# A nanobody interface with a *Campylobacter fetus* response regulator

The target is a response regulator transcription factor from *Campylobacter fetus*, possibly a single domain of it.

Target sequence: MRLGKLKGFDILVVEDCYMARTALKLGLKQYCRCYYEASNGSKGIEIFKNHKIDIIITGIHMPLLNGLEMIEDIKKVKPQQSFIVITSYDTL

Starting nanobody, numbered sequentially rather than by an antibody scheme: DVQLVESGGGLVQAGGSLRLSCAASGFDLDILVMYWGRQAPGKGREWVSGIIVVVGYAAYASSVKGRFTISRDNAKNTLYLQMNNLKPEDTALYYCVKPDTDPPIIILTAIYNGYWGQGTQVTVSS

Modelled complex:
Amino acid sequence: MRLGKLKGFDILVVEDCYMARTALKLGLKQYCRCYYEASNGSKGIEIFKNHKIDIIITGIHMPLLNGLEMIEDIKKVKPQQSFIVITSYDTL
Amino acid sequence: DVQLVESGGGLVQAGGSLRLSCAASGFDLDILVMYWGRQAPGKGREWVSGIIVVVGYAAYASSVKGRFTISRDNAKNTLYLQMNNLKPEDTALYYCVKPDTDPPIIILTAIYNGYWGQGTQVTVSS
Repeated sequence: MRLGKLKGFDILVVEDCYMARTALKLGLKQYCRCYYEASNGSKGIEIFKNHKIDIIITGIHMPLLNGLEMIEDIKKVKPQQSFIVITSYDTL
Repeated sequence: DVQLVESGGGLVQAGGSLRLSCAASGFDLDILVMYWGRQAPGKGREWVSGIIVVVGYAAYASSVKGRFTISRDNAKNTLYLQMNNLKPEDTALYYCVKPDTDPPIIILTAIYNGYWGQGTQVTVSS
């Protein structure tokens, strides 16, 4: 996985925590080609299906469809999809 | 060739501060994730902190949260760990870690296979 060329990459952030999602947006949007975000796994899959997504940054603990379930569903369609898994605020 | 060279360790009194540096070569720090790990005497390796490098989004082990700050300087290709309010239990060999880029999944809060540096010793006296 290569992030050295983020300007050519479409990124999807899936995170239910508003503060975490906002922090990632502020840091990533200026560096990537297209920036997408979702607050749950179901919406994340919808965006993945409608756009070319190079990297998905996802939390684990989300309502409706959690991050692990989302990863498993996406990998059935695109086994080589790149992910970064972040933890919820209180993990560790 | 990937190389990671840690420095800035030393002997410090409890309550003191140190700043560790990790000079990286063979890759640019505009990669996805970097970590700090440590290994205390007689113990296994432990994840300390991770950062999504380009955005500065960071996570910390509960034992260091509020005291340690991970950061980077992309111009110098260097990762930092600012350690404040050091405690004797922080005594360890500290490593920076570059994750293996082959796996399609990278976990910010756990070190999954990667390239470990040589380490820099931090010793905190009571």

All structures and binding outcomes here are computer predictions, not measurements.

## CDR2 and the CDR3 strand

The first trial makes V53W in the binder's CDR2, where valine has no lasting target contact. The variant ranks about the same, so the starting design remains the running best. Although the pose shifts, tryptophan also finds no steady partner, which may explain the tolerance.

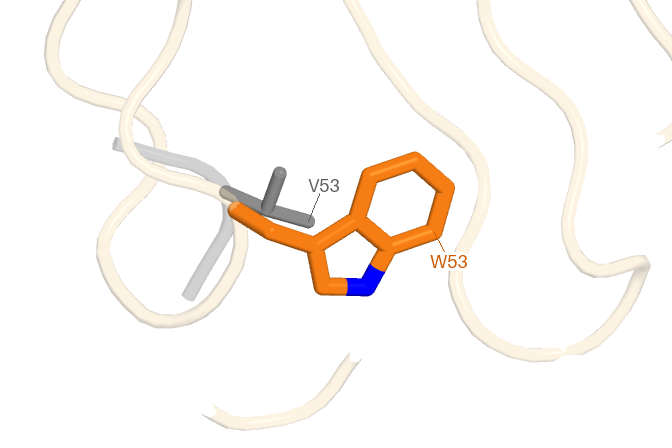
V53W, with the old binder overlaid on the new pose, the old side chain gray and the new orange; target residues, blue in close-ups, are too distant to appear. Each close-up shows one of several predicted models, with close polar atoms joined by dashes; the text counts only contacts that most of the models share.

Trial 2 makes L108M in CDR3, where leucine rests against target I86 and forms a backbone hydrogen bond with target V85. The mutation is predicted to weaken binding and is dropped. No reliable pose emerges, but branched leucine may fit this strand better than flexible methionine.

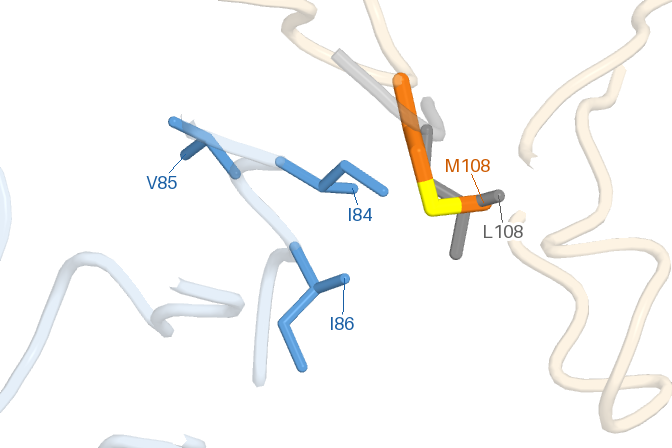
L108M beside target I84, V85 and I86.

In trial 3, Y57S replaces a CDR2 tyrosine that contacts target A20, A23, L24 and I86. The variant ranks worse and is discarded. Its placement is uncertain, though serine is probably too small and polar to cover this hydrophobic patch.

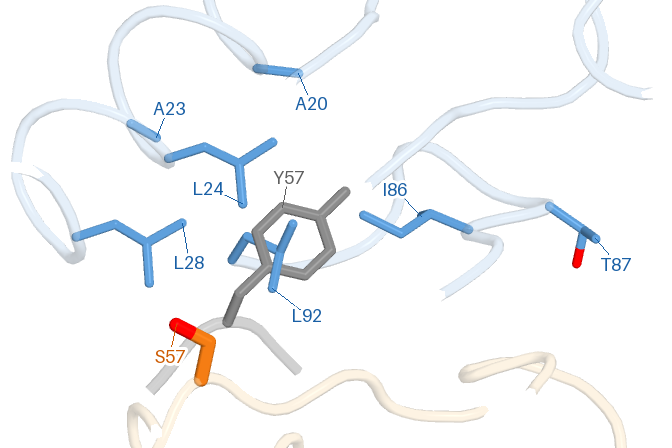
Y57S with target residues including A20, A23, L24 and I86.

Trial 4 combines V53W, V55M and P104T. Binder V53 has no steady partner, V55 meets target G27 and L28, and P104 pairs with the backbone of target F83. The modelled interface improves, and all three mutations enter the running best.

In a shifted pose, M55 reaches target I11, L28 and Y31. T104 keeps the backbone pairing, contacts target Q80 and hydrogen-bonds to target K75, while binder T109 gains a hydrogen bond to target T87. W53 remains unengaged. Methionine's reach and threonine's hydroxyl are plausible contributors, but neither is isolated.

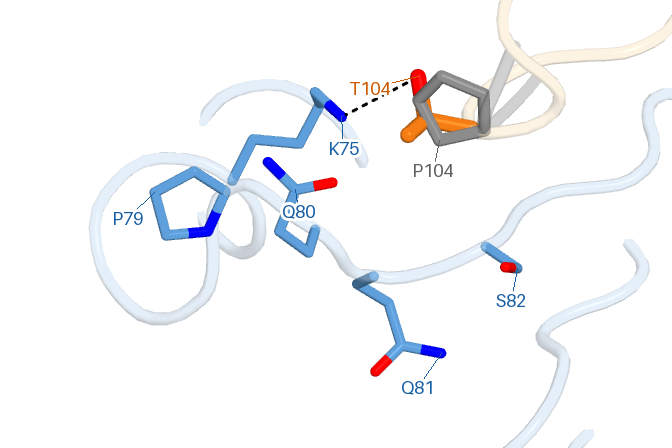
P104T near target K75 and P79 through S82.

## Side chains around the paired strands

Trial 5 pairs V33I in CDR1 with I106Y. Binder V33 grazes target I84, and I106 hydrogen-bonds through its backbone to target F83 and V85. The pair is predicted to impair binding severely and is not kept. Y106 retains those bonds, while I33 has no steady contact. These small differences do not explain so large a loss.

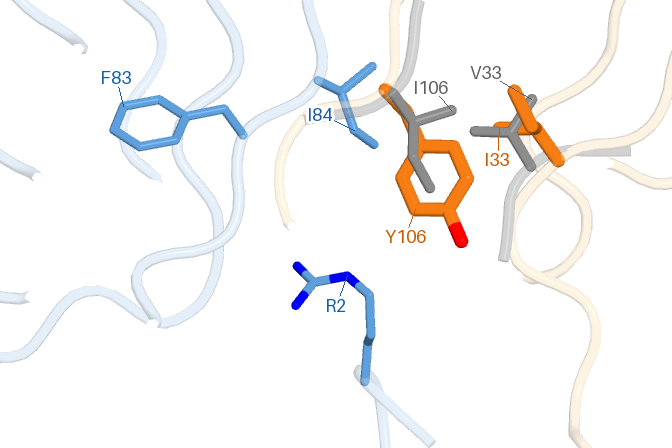
I106Y and V33I with target R2, F83 and I84.

Trial 6 introduces I31F, I52Q and P103V. Beforehand, I31 has no persistent contact, I52 lies against target I84, and P103 brushes target S82 and F83. This design ranks far below the running best and cannot be placed reliably. Putting polar glutamine against a hydrophobic strand may be costly, although the other mutations could also be responsible.

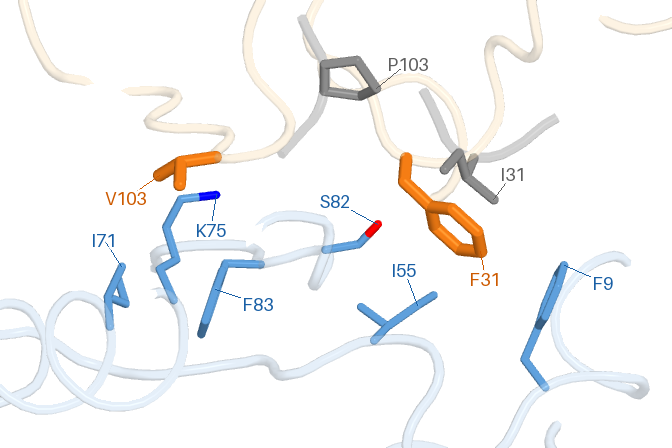
I31F and P103V with target residues including F9, I55, S82 and F83.

Trial 7 makes T104P and I107V. Binder T104 engages target K75, Q80 and F83, while I107 lightly touches target V85. The modelled interface deteriorates, leaving the running best unchanged. Proline keeps only the backbone bond to F83, and V107 skims target V85 and L92. As the pose shifts, binder I31 gains target I55, but M55 loses target Y31 and T109 its bond to target T87. Removing the hydroxyl at 104 plausibly contributes.

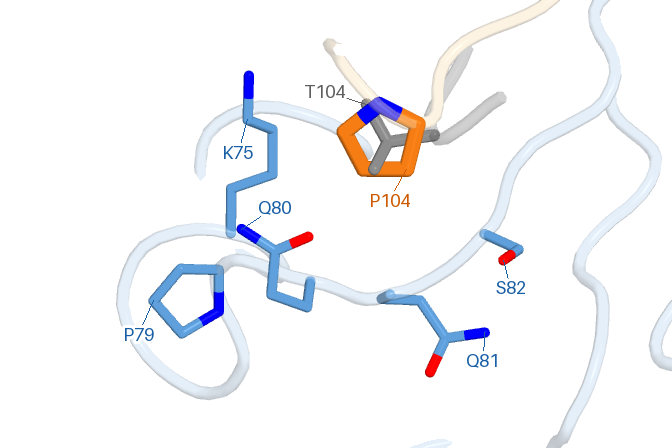
T104P near target K75 and P79 through S82.

Trial 8 makes I107F alone, again replacing the isoleucine that grazes target V85. It is predicted to strengthen binding and joins the running best. Phenylalanine packs against V85, suggesting that its ring fills space left by isoleucine. The pose also adjusts: binder M55 exchanges target Y31 for L24 and G27, and T109 settles against target T87.

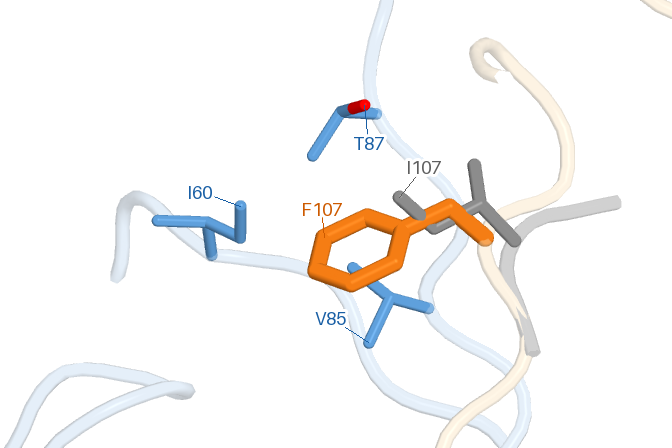
I107F with target I60, V85 and T87.

Trial 9 combines D30Y, I52R and I106F. Binder D30 forms a salt bridge with target K5, I52 brushes target I84 and I86, and I106 pairs with target F83 and V85. The combination is predicted to destabilize the complex greatly and is discarded. Without a dependable pose, a buried charge at 52 and a lost salt bridge are only candidate causes.

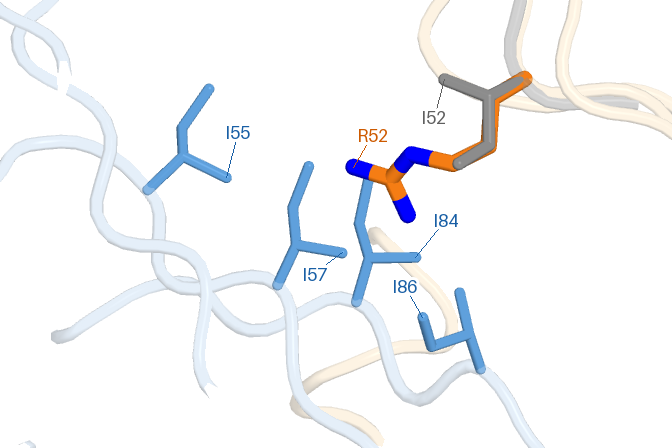
I52R overlaid on the earlier design's pose, with target I55, I57, I84 and I86.

In trial 10, L32Y replaces a leucine lying against target I55 and I84, and I106S alters the residue paired with target F83 and V85. The variant ranks far worse, so the running best stands. No trustworthy pose results. Both mutations add polarity near a hydrophobic surface, which may disfavor its burial.

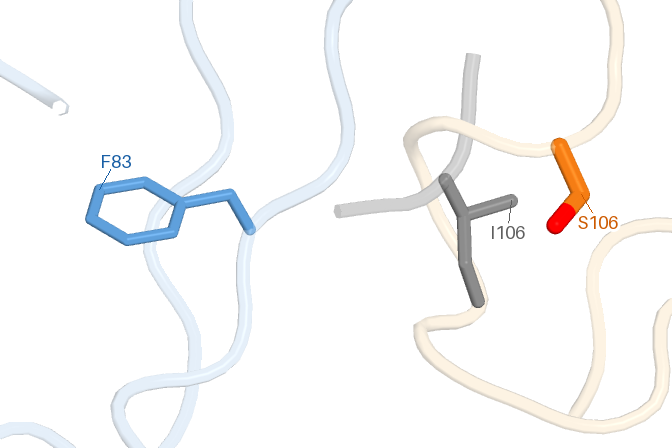
I106S overlaid on the earlier design's pose, beside target F83.

Trial 11 makes I52L, where isoleucine only skims target I84 and I86. The mutation is predicted to stabilize the complex and is carried forward. Leucine lightly touches target L24, I57 and I84, and binder Y57 gains packing against target I86. Since both side chains have the same size, the benefit probably comes from shape.

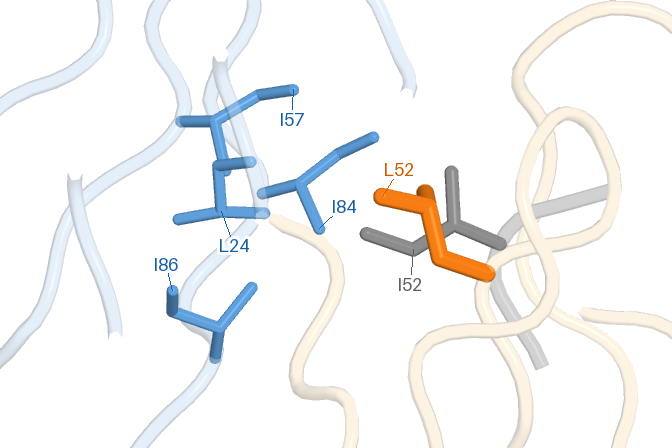
I52L among target L24, I57, I84 and I86.

## CDR1, the target's N-terminus and CDR3

Trial 12 joins I31N with T104V. Binder I31 now rests on target L6 and I55, while T104 engages target K75, Q80 and F83. The modelled interface deteriorates sharply, and neither mutation is kept. N31 merely grazes target M1. V104 retains the Q80 and F83 contacts but cannot hydrogen-bond to K75. Binder I105 also loses target K75, and Y57 loses target I86. Lost hydrophobic packing at 31 and the missing hydroxyl at 104 may both matter.

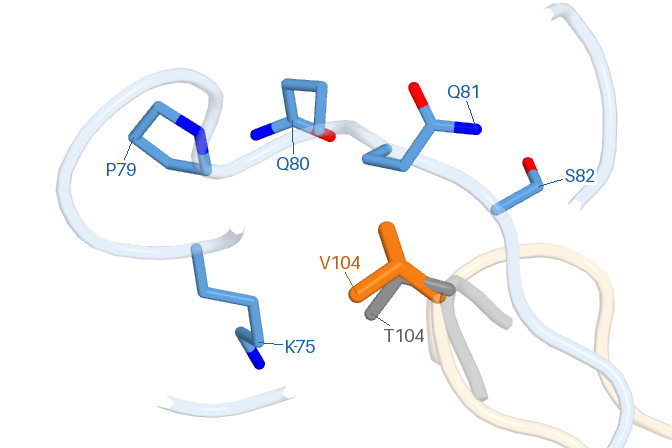
T104V near target K75 and P79 through S82.

Trial 13 makes L29Y, I106L and T109F. Binder L29 contacts target M1, I106 pairs with target F83 and V85, and T109 brushes target T87. The design ranks worse and is set aside. F109 spreads across target I60 and V85 through Y89, and L106 keeps its pairing while adding target I84. However, Y29 only grazes target R2, and binder W53 loses a contact it has acquired with target M1. Losses at the N-terminus may outweigh the broader packing elsewhere.

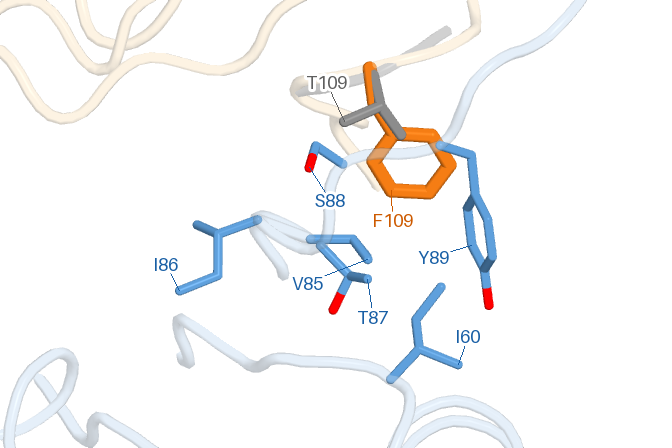
T109F with target I60 and V85 through Y89.

Trial 14 pairs D28W with P103D. Binder D28 packs against target K5 and forms a salt bridge with it, whereas P103 has no lasting contact. Together the mutations are predicted to improve binding, and both enter the running best. W28 lies against target M1 and R2, while D103 has no steady partner. Tryptophan packing may be worth more than the salt bridge, though an indirect effect of D103 cannot be excluded.

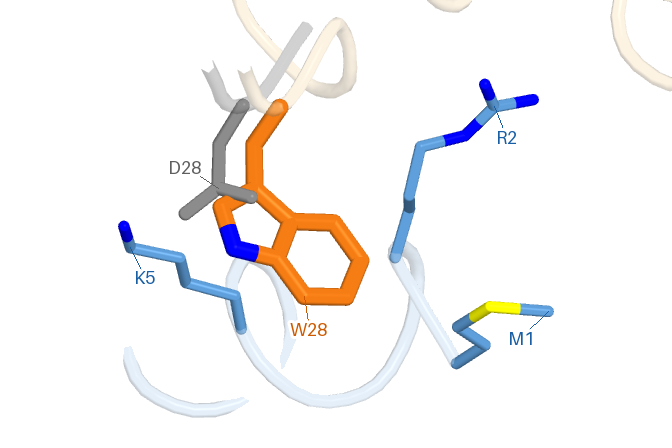
D28W with target M1, R2 and K5.

Trial 15 makes I106W, at the isoleucine whose backbone bonds to target F83 and V85. Predicted binding is essentially unchanged, and the running best keeps isoleucine. Tryptophan preserves the bonds and reaches target M1. Binder L29 gains target L3 while D30 loses target R2, so gains and losses may cancel.

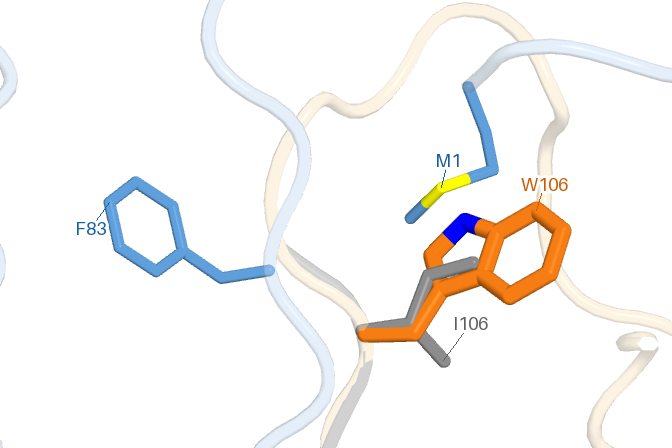
I106W with target M1 and F83.

Trial 16 makes F107Q, replacing the ring that rests on target V85. The mutation is predicted to weaken binding and is dropped. Glutamine makes only glancing contact with V85, consistent with a preference for a large hydrophobic side chain here.

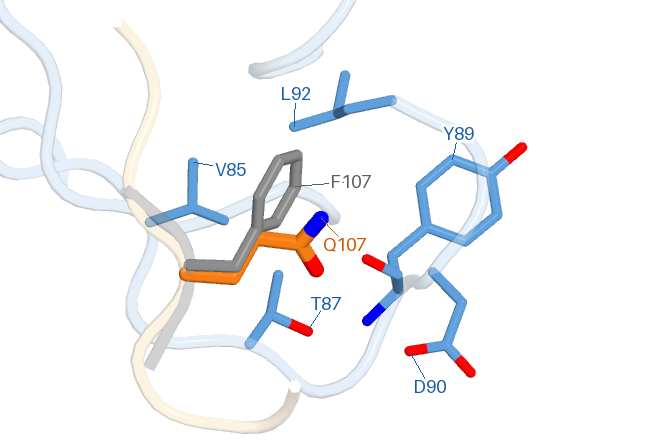
F107Q with target V85, T87, Y89, D90 and L92.

## The interface as a whole

The overall best design comes from trial 14 and carries D28W, I52L, V53W, V55M, P103D, P104T and I107F. It ranks far better than the start, and its interface is modelled with confidence.

Final sequence: DVQLVESGGGLVQAGGSLRLSCAASGFWLDILVMYWGRQAPGKGREWVSGILWVMGYAAYASSVKGRFTISRDNAKNTLYLQMNNLKPEDTALYYCVKPDTDDTIIFLTAIYNGYWGQGTQVTVSS

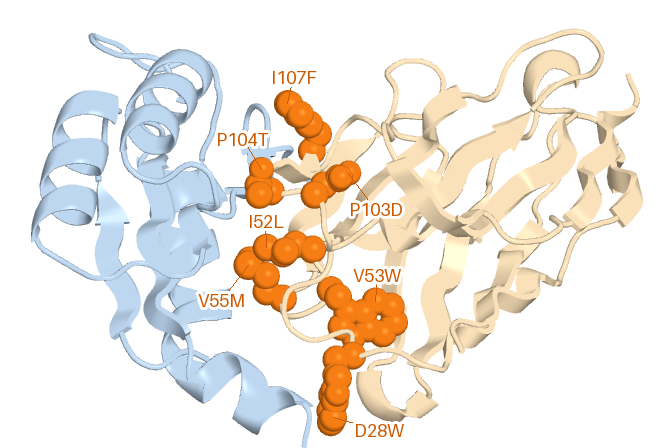
The final complex, with the target pale blue, the binder pale orange and side chains that differ from the start as orange spheres.

The predictions favor a binder whose CDR3 backbone, at 104, 106 and 108, pairs with target F83 and V85, surrounded by well-fitted hydrophobic side chains. Single mutations give the clearest preferences: phenylalanine at 107 against target V85, leucine at 108 against target I86, leucine at 52 near target I84, and tyrosine at 57 across target L24 and I86. Combined mutations suggest, less firmly, threonine at 104 to hydrogen-bond with target K75, methionine at 55 against the target helix bearing L24 and L28, and tryptophan at 28 over target M1 and R2.

The predictions disfavor serine at 57, glutamine at 107 and methionine at 108. Polar or charged replacements at 31, 52 and 106, and removal of the hydroxyl at 104, also warrant caution, although they occur only in combinations. Tryptophan alone at 53 or 106 brings no predicted gain, so added bulk appears useful only where it fits the target's surface.